Designing a minibinder against an actinomycete ATP-binding protein

The surface that the binder covers on its target, an ATP-binding protein from Actinomycetes, consists of two helical stretches and an adjoining loop. A tryptophan, an isoleucine and leucines form a hydrophobic patch, bordered by charged and polar groups.

Target sequence: MRTLHEAVDRCRTLVVEGPDGIARSGLLAELVRSGFMIRRSRGHLHHVDPTRPYRELLAAPGRLAVDGGIIHELVYGPLRRGHSRVTWIQALDFAESVAERDGALLHLTDSGHRPDSESAEAADAYRRAFRTLAQHVPVVTLDVGGPSPPIRAPSAPDLQLGRCKGQLTVGWKQTA

Starting binder sequence: ENREVLRFLKRELRRAFRRAYPKKSEESIEKRIEFLVDISGGDAFELFEILLDDFSRYLSPEEAESLYRRFMRRYRRSR

Here is the predicted structure of the unmutated complex.
């Protein structure tokens, strides 16, 4: 499985995750138009069982798109608190549960943005995690900041992507 | 790059998995060990930290300290 279109066409459950600050509202709107119900991973880890909120999100019926996932704690816990409250084994177990629901993971990247030091470390950690997970479950990587073909105009808003019909730029969000 | 240290860590990971998940099949355990090796990027120190983070609740303080000493002896020799 290699593209967002394939994931939308074939999957009943999608889990959308990437570094903090990556714009995803356009993608989520596209998923709603494609028939997915959005559920947001909000949150506060359960202090007794930190994986419980993620398992509860997957219990929802129907075509489900989850905004946020378990990798966030594994990436940001070490950076912000010096430790993660969930384990990599729990992350693999969760990813396998998504796949068992005819699902895939959507890994968001933003190659058009130059992050600070923490953001760069988080992006590297996410890339390593999702590259590894892709060997076990369906993973699609979607670059919401792709600068590819239309870098001909100067820094006029929106024109760098205006004529490029990359469906992977999801709602043309570089327009702002 | 230190095959000997990684071999030691995989042995210790198998032991930890069998203690923590006694009903998991050998195939499932090996799959998860390879996942952890890949997550660490093959870095022995990072893999050791993952072992402690994921399995420390199944180790007594004495077992954890013994594991640390045995790891560090091999790690220092290799580097």
């Amino acid at each position: 499985m290699r593209t967002l279109h394939e994931a939308v066409d074939r999957c009943r459950t999608l889990v959308v995750e990437g570094p903090d600050g990556i714009a995803r509202s356009g993608l989520l709107a596209e998923l709603v138009r494609s028939g997915f119900m959005i559920r947001r991973s909000r949150g506060h880890l359960h202090h007794v069982d930190p994986t419980r909120p993620y398992r509860e999100l997957l219990a929802a019926p129907g075509r489900l798109a989850v905004d946020g996932g378990i990798i966030h704690e594994l990436v940001y816990g070490p950076l912000r608190r010096g430790h993660s409250r969930v384990t990599w084994i729990q992350a693999l177990d969760f990813a396998e549960s998504v796949a068992e629901r005819d699902g895939a993971l959507l890994h968001l990247t933003d190659s058009g943005h130059r992050p600070d030091s923490e953001s760069a470390e988080a992006a590297d950690a996410y890339r390593r995690a999702f590259r590894t997970l892709a060997q076990h479950v369906p993973v699609v990587t979607l670059d919401v900041g792709g600068p590819s073909p239309p870098i001909r105009a100067p820094s006029a808003p929106d024109l760098q992507l205006g004529r490029c019909k990359g469906q992977l730029t999801v709602g043309w969000k570089q327009t702002a | 790059e230190n095959r000997e240290v990684l071999r030691f860590l995989k042995r210790e990971l198998r032991r930890a998995f069998r203690r923590a998940y006694p009903k998991k099949s050998e195939e499932s355990i090996e799959k998860r060990i390879e996942f952890l090796v890949d997550i660490s990027g093959g870095d022995a120190f990072e893999l050791f930290e993952i072992l402690l983070d994921d399995f420390s609740r199944y180790l007594s303080p004495e077992e954890a300290e013994s594991l640390y000493r045995r790891f560090m002896r091999r790690y220092r020799r290799s580097r």

Nothing here is measured: both the structures and the outcomes are computed predictions.

The binder has 79 residues. Below, residues numbered 83 or higher are the target's, and all others are the binder's. At the start, binder helix 2 lays F35, L36 and I39 against target W88, while K31 and R32 meet the acidic edge at target D93 and E96. Helix 3 supplies E46, I50, D54 and F55. F17 in helix 1 and Y21 in the following loop touch target I89. The starting binder is the first running best.

1. Q: What do K31N, R32Y and L36M do in helix 2? A: The modelled interface deteriorates sharply. Originally K31 pairs with target E96, R32 pairs with D93 and E96, and L36 rests on W88. The mutant cannot be placed reliably. Losing both positive charges beside the acidic edge may contribute, and the starting binder stays.

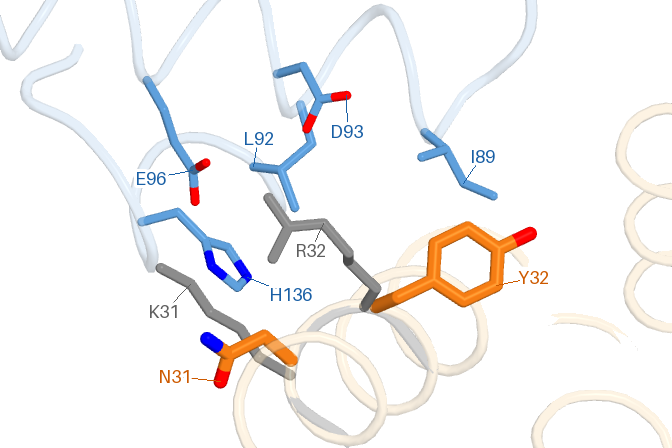
R32Y and K31N, overlaid on the earlier pose near target D93, E96 and H136, with old side chains gray, new ones orange and target residues blue. Only one of the repeated predictions is pictured each time, with dashes for its possible hydrogen bonds; the discussion ignores those that don't recur across predictions.

2. Q: How does K31H fare together with R32Y? A: Again the modelled interface deteriorates greatly, leaving no dependable pose. Neither tyrosine nor a mostly neutral histidine is likely to reproduce the salt bridges to target D93 and E96. Both mutations are dropped.

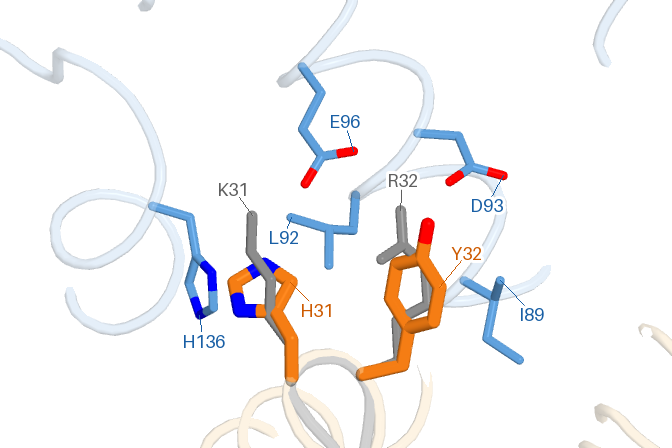
R32Y and K31H, overlaid on the earlier pose near target D93, E96 and H136.

3. Q: What happens with R32Y alone? A: The modelled interface deteriorates severely, and the starting binder remains the running best. Arginine lies against target L92 and bridges to D93 and E96, whereas the tyrosine design has no trustworthy placement. In this background, those arginine contacts appear important.

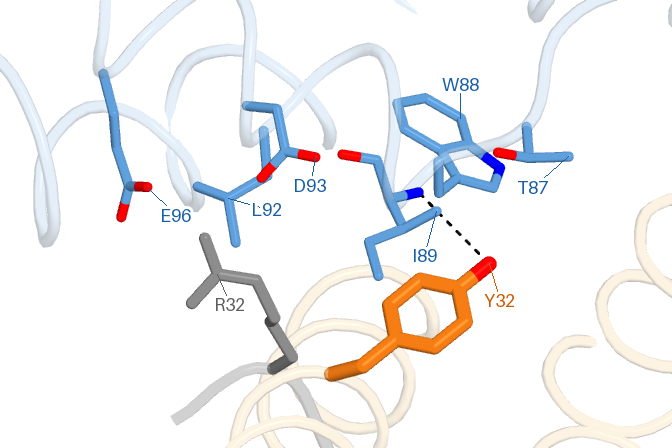
R32Y beside target I89, L92, D93 and E96.

4. Q: What follows from D53N and S56R in helix 3? A: The modelled interface improves, and this design becomes the running best. Neither old residue holds a lasting contact. Now N53 grazes target H83, S84 and V86, and R56 grazes H83. A less negative surface may suit this loop, though the contacts are faint and neither mutation is tested alone.

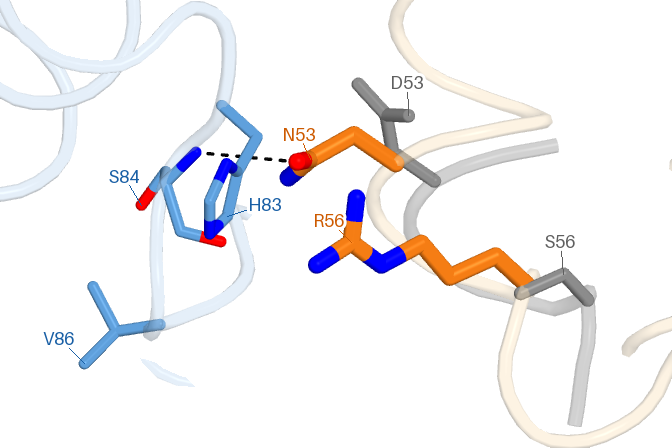
D53N and S56R beside target H83, S84 and V86.

5. Q: What do F17V, R32V and E46K, one in each helix, do together? A: The modelled interface deteriorates, so design 4 stays. V17 hardly reaches target I89, and V32 touches I89 but gives up the salt bridges to D93 and E96. K46 loses the bridge to R128, and the backbone hydrogen bond from I39 to R128 also goes. These losses cannot be weighed separately.

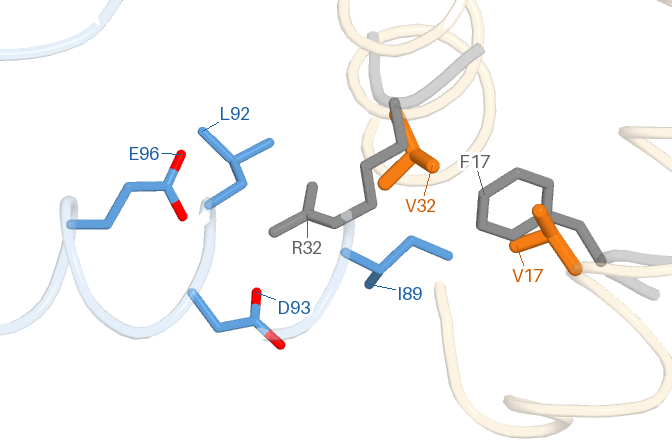
R32V and F17V beside target I89, L92, D93 and E96.

6. Q: What is the effect of I39V in helix 2? A: The modelled interface deteriorates, and isoleucine is kept. Valine still meets target W88 and T132, but the backbone hydrogen bond to R128 disappears, while D54 gains one to the backbone of I89. Isoleucine's extra carbon may fill this spot better.

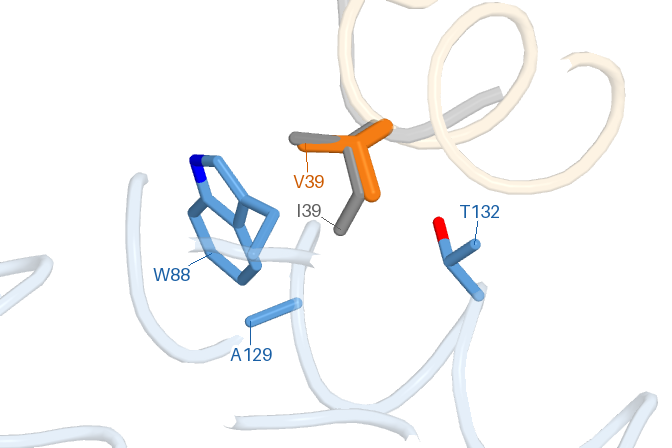
I39V beside target W88, A129 and T132.

7. Q: How does K31L fare? A: The modelled interface is essentially unchanged, and design 4 remains the running best. Leucine keeps the contact with target H136 but loses the salt bridge to E96, while D38 settles against T132. That bridge seems dispensable, at least with leucine here.

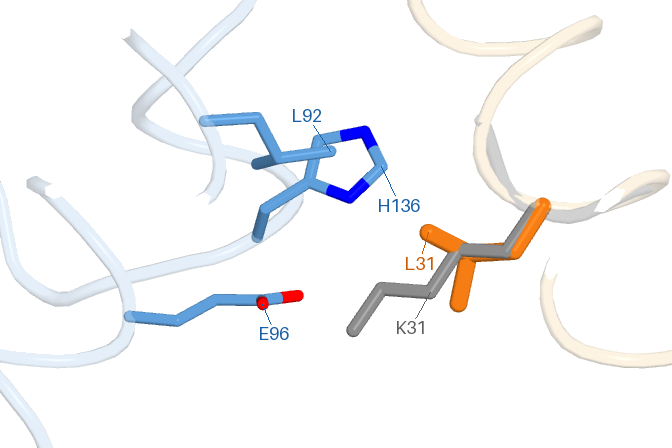
K31L near target L92, E96 and H136, with the old binder overlaid on the new pose.

8. Q: What comes of Y21E in the loop and F35I in helix 2? A: There is a large deterioration in the modelled interface, and neither is kept. F35 spans target W88, L92, T132, L133 and H136, but isoleucine reaches only L92 and H136. E21 only brushes I89, and K31 loses its salt bridge. New contacts from D38, N53 and D54 apparently cannot make up for the missing aromatic rings.

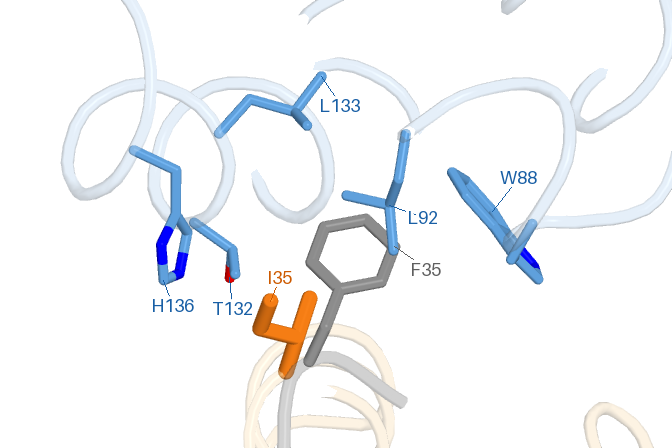
F35I beside target W88, L92, T132, L133 and H136.

9. Q: What do Y21I, K31N and N53Y do? A: The modelled interface deteriorates markedly, leaving design 4 in place. Y53 lies against target H83 and hydrogen-bonds to the backbone of S84. However, N31 loses the bridge to E96, and both I21 and F55 come away from I89 as R32 and L36 move onto it. Disturbed packing around I89 is one possible cause.

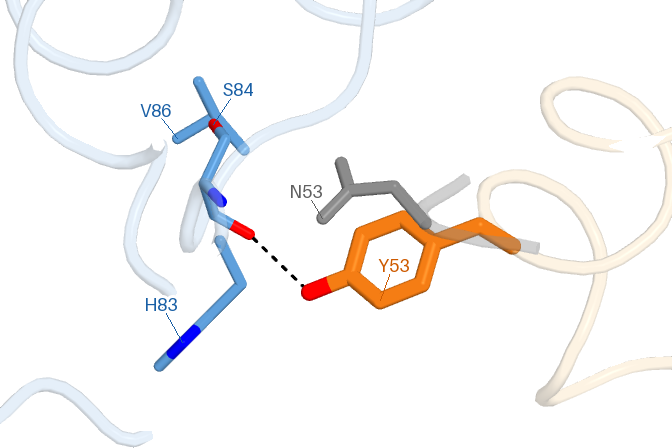
N53Y beside target H83, S84 and V86.

10. Q: What happens with R32W and D38I in helix 2, plus R57E in helix 3? A: The modelled interface deteriorates steeply, with no reliable pose, and all three are discarded. Beforehand, D38 only skims target T132 and Q135, and R57 has no stable contact. Losing the salt bridges of R32 is therefore a plausible, unproven cause.

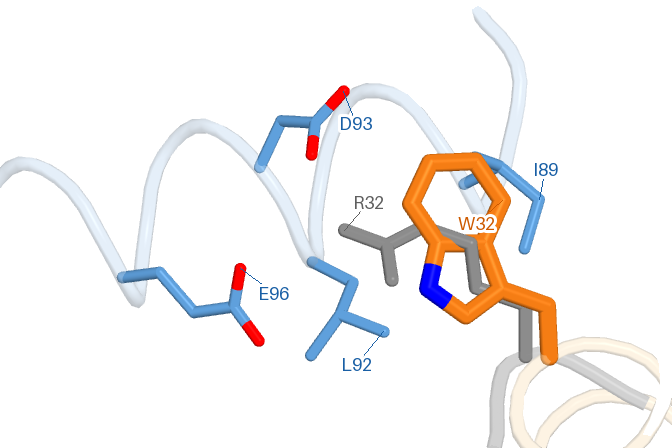
R32W beside target I89, L92, D93 and E96.

11. Q: How do F35V and I50Y fare together? A: The modelled interface deteriorates heavily, and design 4 stands. Both original residues press on target W88, and the mutant has no convincing placement. Valine may leave a hollow while tyrosine crowds the tryptophan.

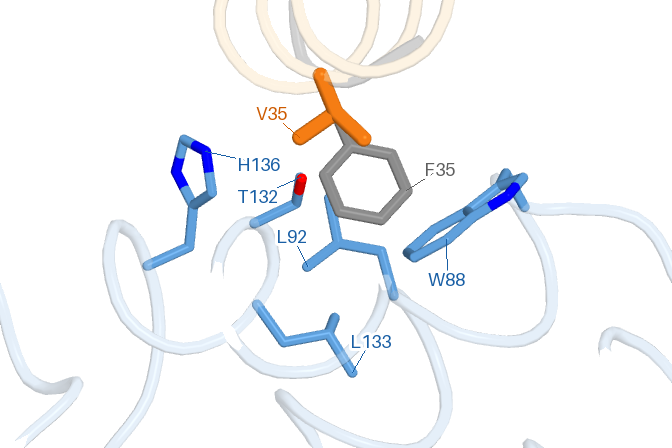
F35V beside target W88, L92, T132, L133 and H136.

12. Q: What is the effect of E46N in helix 3? A: The modelled interface improves, giving a new running best. The salt bridge to target R128 vanishes, as do the I39 hydrogen bond to R128 and the Y21 contact with I89. In exchange, L36 reaches I89, and D54 meets W88 and hydrogen-bonds to the backbone of I89. Releasing the bridge may let the binder settle better around W88 and I89.

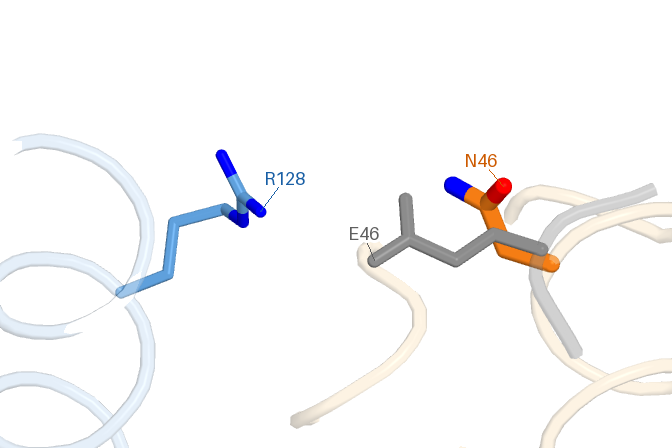
E46N beside target R128.

13. Q: What follows from R32Y, I39V and D54E? A: The modelled interface deteriorates, so design 12 is retained. Y32 keeps the contact with target I89 but lacks the bridges to D93 and E96. V39 and E54 preserve their predecessors' contacts, and N53 and R56 engage the target loop more closely. R32Y and I39V each hurt alone in earlier designs, so either could contribute.

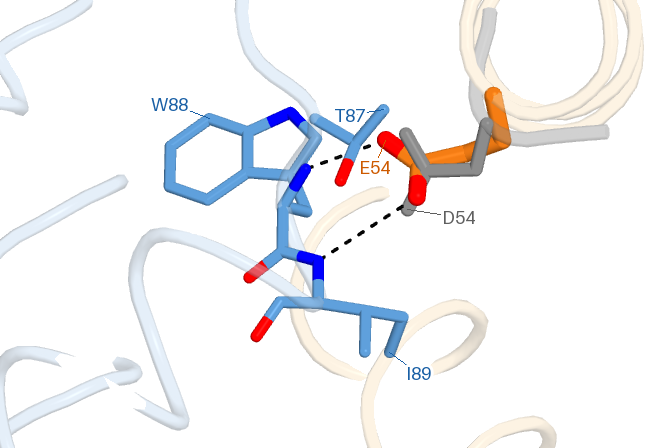
D54E beside target T87, W88 and I89.

14. Q: What do L36I, D38N and I50T do? A: The modelled interface deteriorates greatly, and none is carried forward. I36 keeps target I89 but loses W88, which the smaller, polar T50 scarcely reaches. D54 loses its hydrogen bond to I89. Poorer coverage of W88 may outweigh the new contacts of N38 with T132 and N53 with S84.

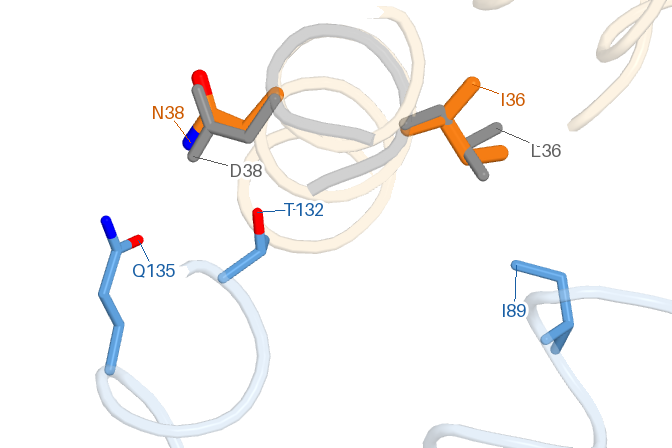
D38N and L36I near target I89, T132 and Q135, with the old binder overlaid on the new pose.

15. Q: What happens with F35L alone? A: The modelled interface deteriorates severely, and phenylalanine stays. Its ring touches target W88, L92, T132, L133 and H136, whereas the leucine design finds no credible pose. Hydrophobicity alone seems insufficient, and the site probably needs a broad, flat ring.

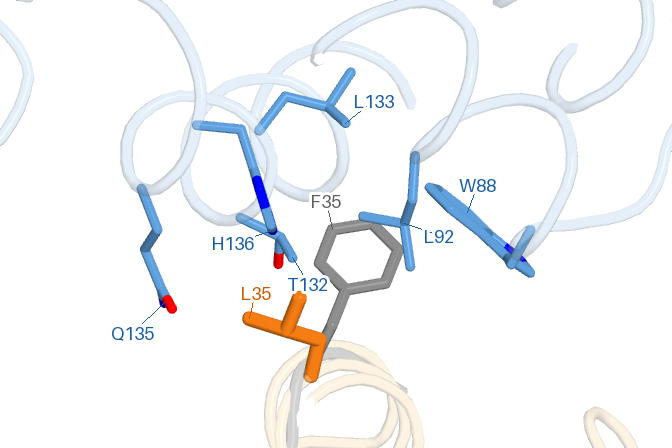
F35L beside target W88, L92, T132, L133 and H136.

16. Q: How does L36H fare? A: The modelled interface deteriorates, and design 12 holds. Histidine keeps the contact with target W88 but loses I89, and D54 loses its hydrogen bond to I89, although Y21 and R32 make new contacts there. A polar ring probably suits this greasy spot less well than leucine.

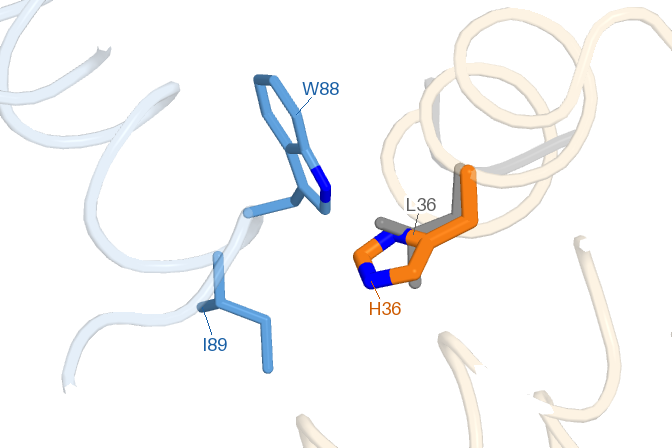
L36H beside target W88 and I89.

17. Q: What comes of E27R, R32Y and D38G in helix 2? A: The modelled interface improves, and all three enter the running best. In place of salt bridges, Y32 lies across target I89, L92 and D93 and hydrogen-bonds to D93. The backbone of G38 hydrogen-bonds to T132, which aspartate only skims. I39 regains its bond to R128, and Y21 returns to I89 as L36 leaves it. Position 27 makes no lasting contact either way. Glycine may allow a closer approach that suits tyrosine, and R27 may offset the lost charge, but no mutation can be credited alone.

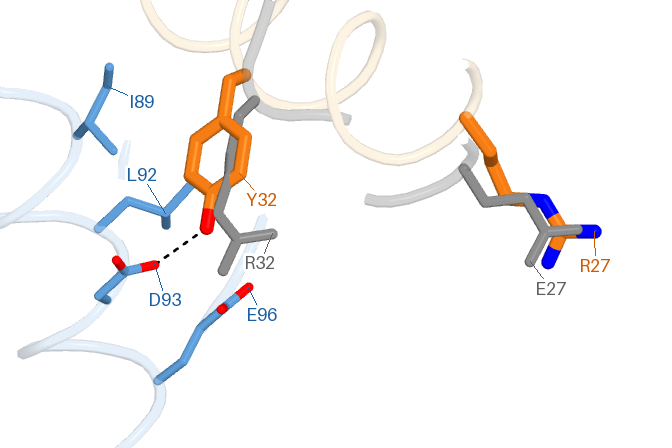
R32Y and E27R with target I89, L92, D93 and E96.

18. Q: What do K31R and N53D do? A: The modelled interface deteriorates sharply, and both are rejected. R31 keeps the salt bridge to target E96, but D53 loses asparagine's hydrogen bond to the backbone of V86. Y21 and F55 leave I89 and D54 loses its hydrogen bond there, though L36 regains contact. Aspartate lacks asparagine's donor group, making N53D the likelier cause, but K31R is not excluded.

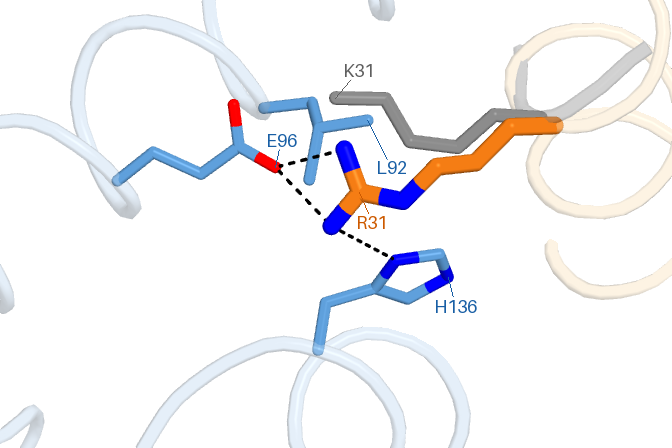
K31R beside target L92, E96 and H136.

The best design overall is design 17, which carries E27R, R32Y, D38G, E46N, D53N and S56R. Its modelled interface is greatly improved over the start and is predicted with confidence.

Final binder sequence: ENREVLRFLKRELRRAFRRAYPKKSERSIEKYIEFLVGISGGDAFNLFEILLNDFRRYLSPEEAESLYRRFMRRYRRSR

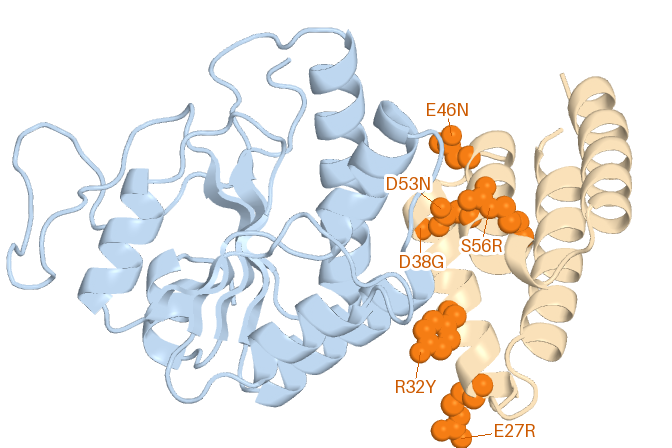
The whole final complex, with the target pale blue, the binder pale orange and side chains that differ from the start as orange spheres.

The predictions favor a binder that covers target W88 and I89 with well-fitted hydrophobic side chains. Phenylalanine at binder position 35 spans both target helices, and every smaller replacement tried, alone or in combination, comes with a large deterioration. Leucine at 36 and isoleucines at 39 and 50 surround W88, while F17, Y21 and F55 gather around I89. Of these positions, only 35, 36 and 39 are tested singly.

Along the rim, the predictions favor hydrogen bonds involving the backbone: N53 to target V86, D54 to W88 and I89, and G38 to T132. Salt bridges are less dependable guides, since neutral asparagine beats glutamate at 46 and position 31 accepts leucine as well as lysine. Position 32 depends on context, with tyrosine favored over arginine only in the design that also brings R27 and G38.

They argue against shrinking residue 35 or 39, putting histidine at 36 and, less certainly, stripping aromatic rings from around target I89 or returning aspartate to binder position 53.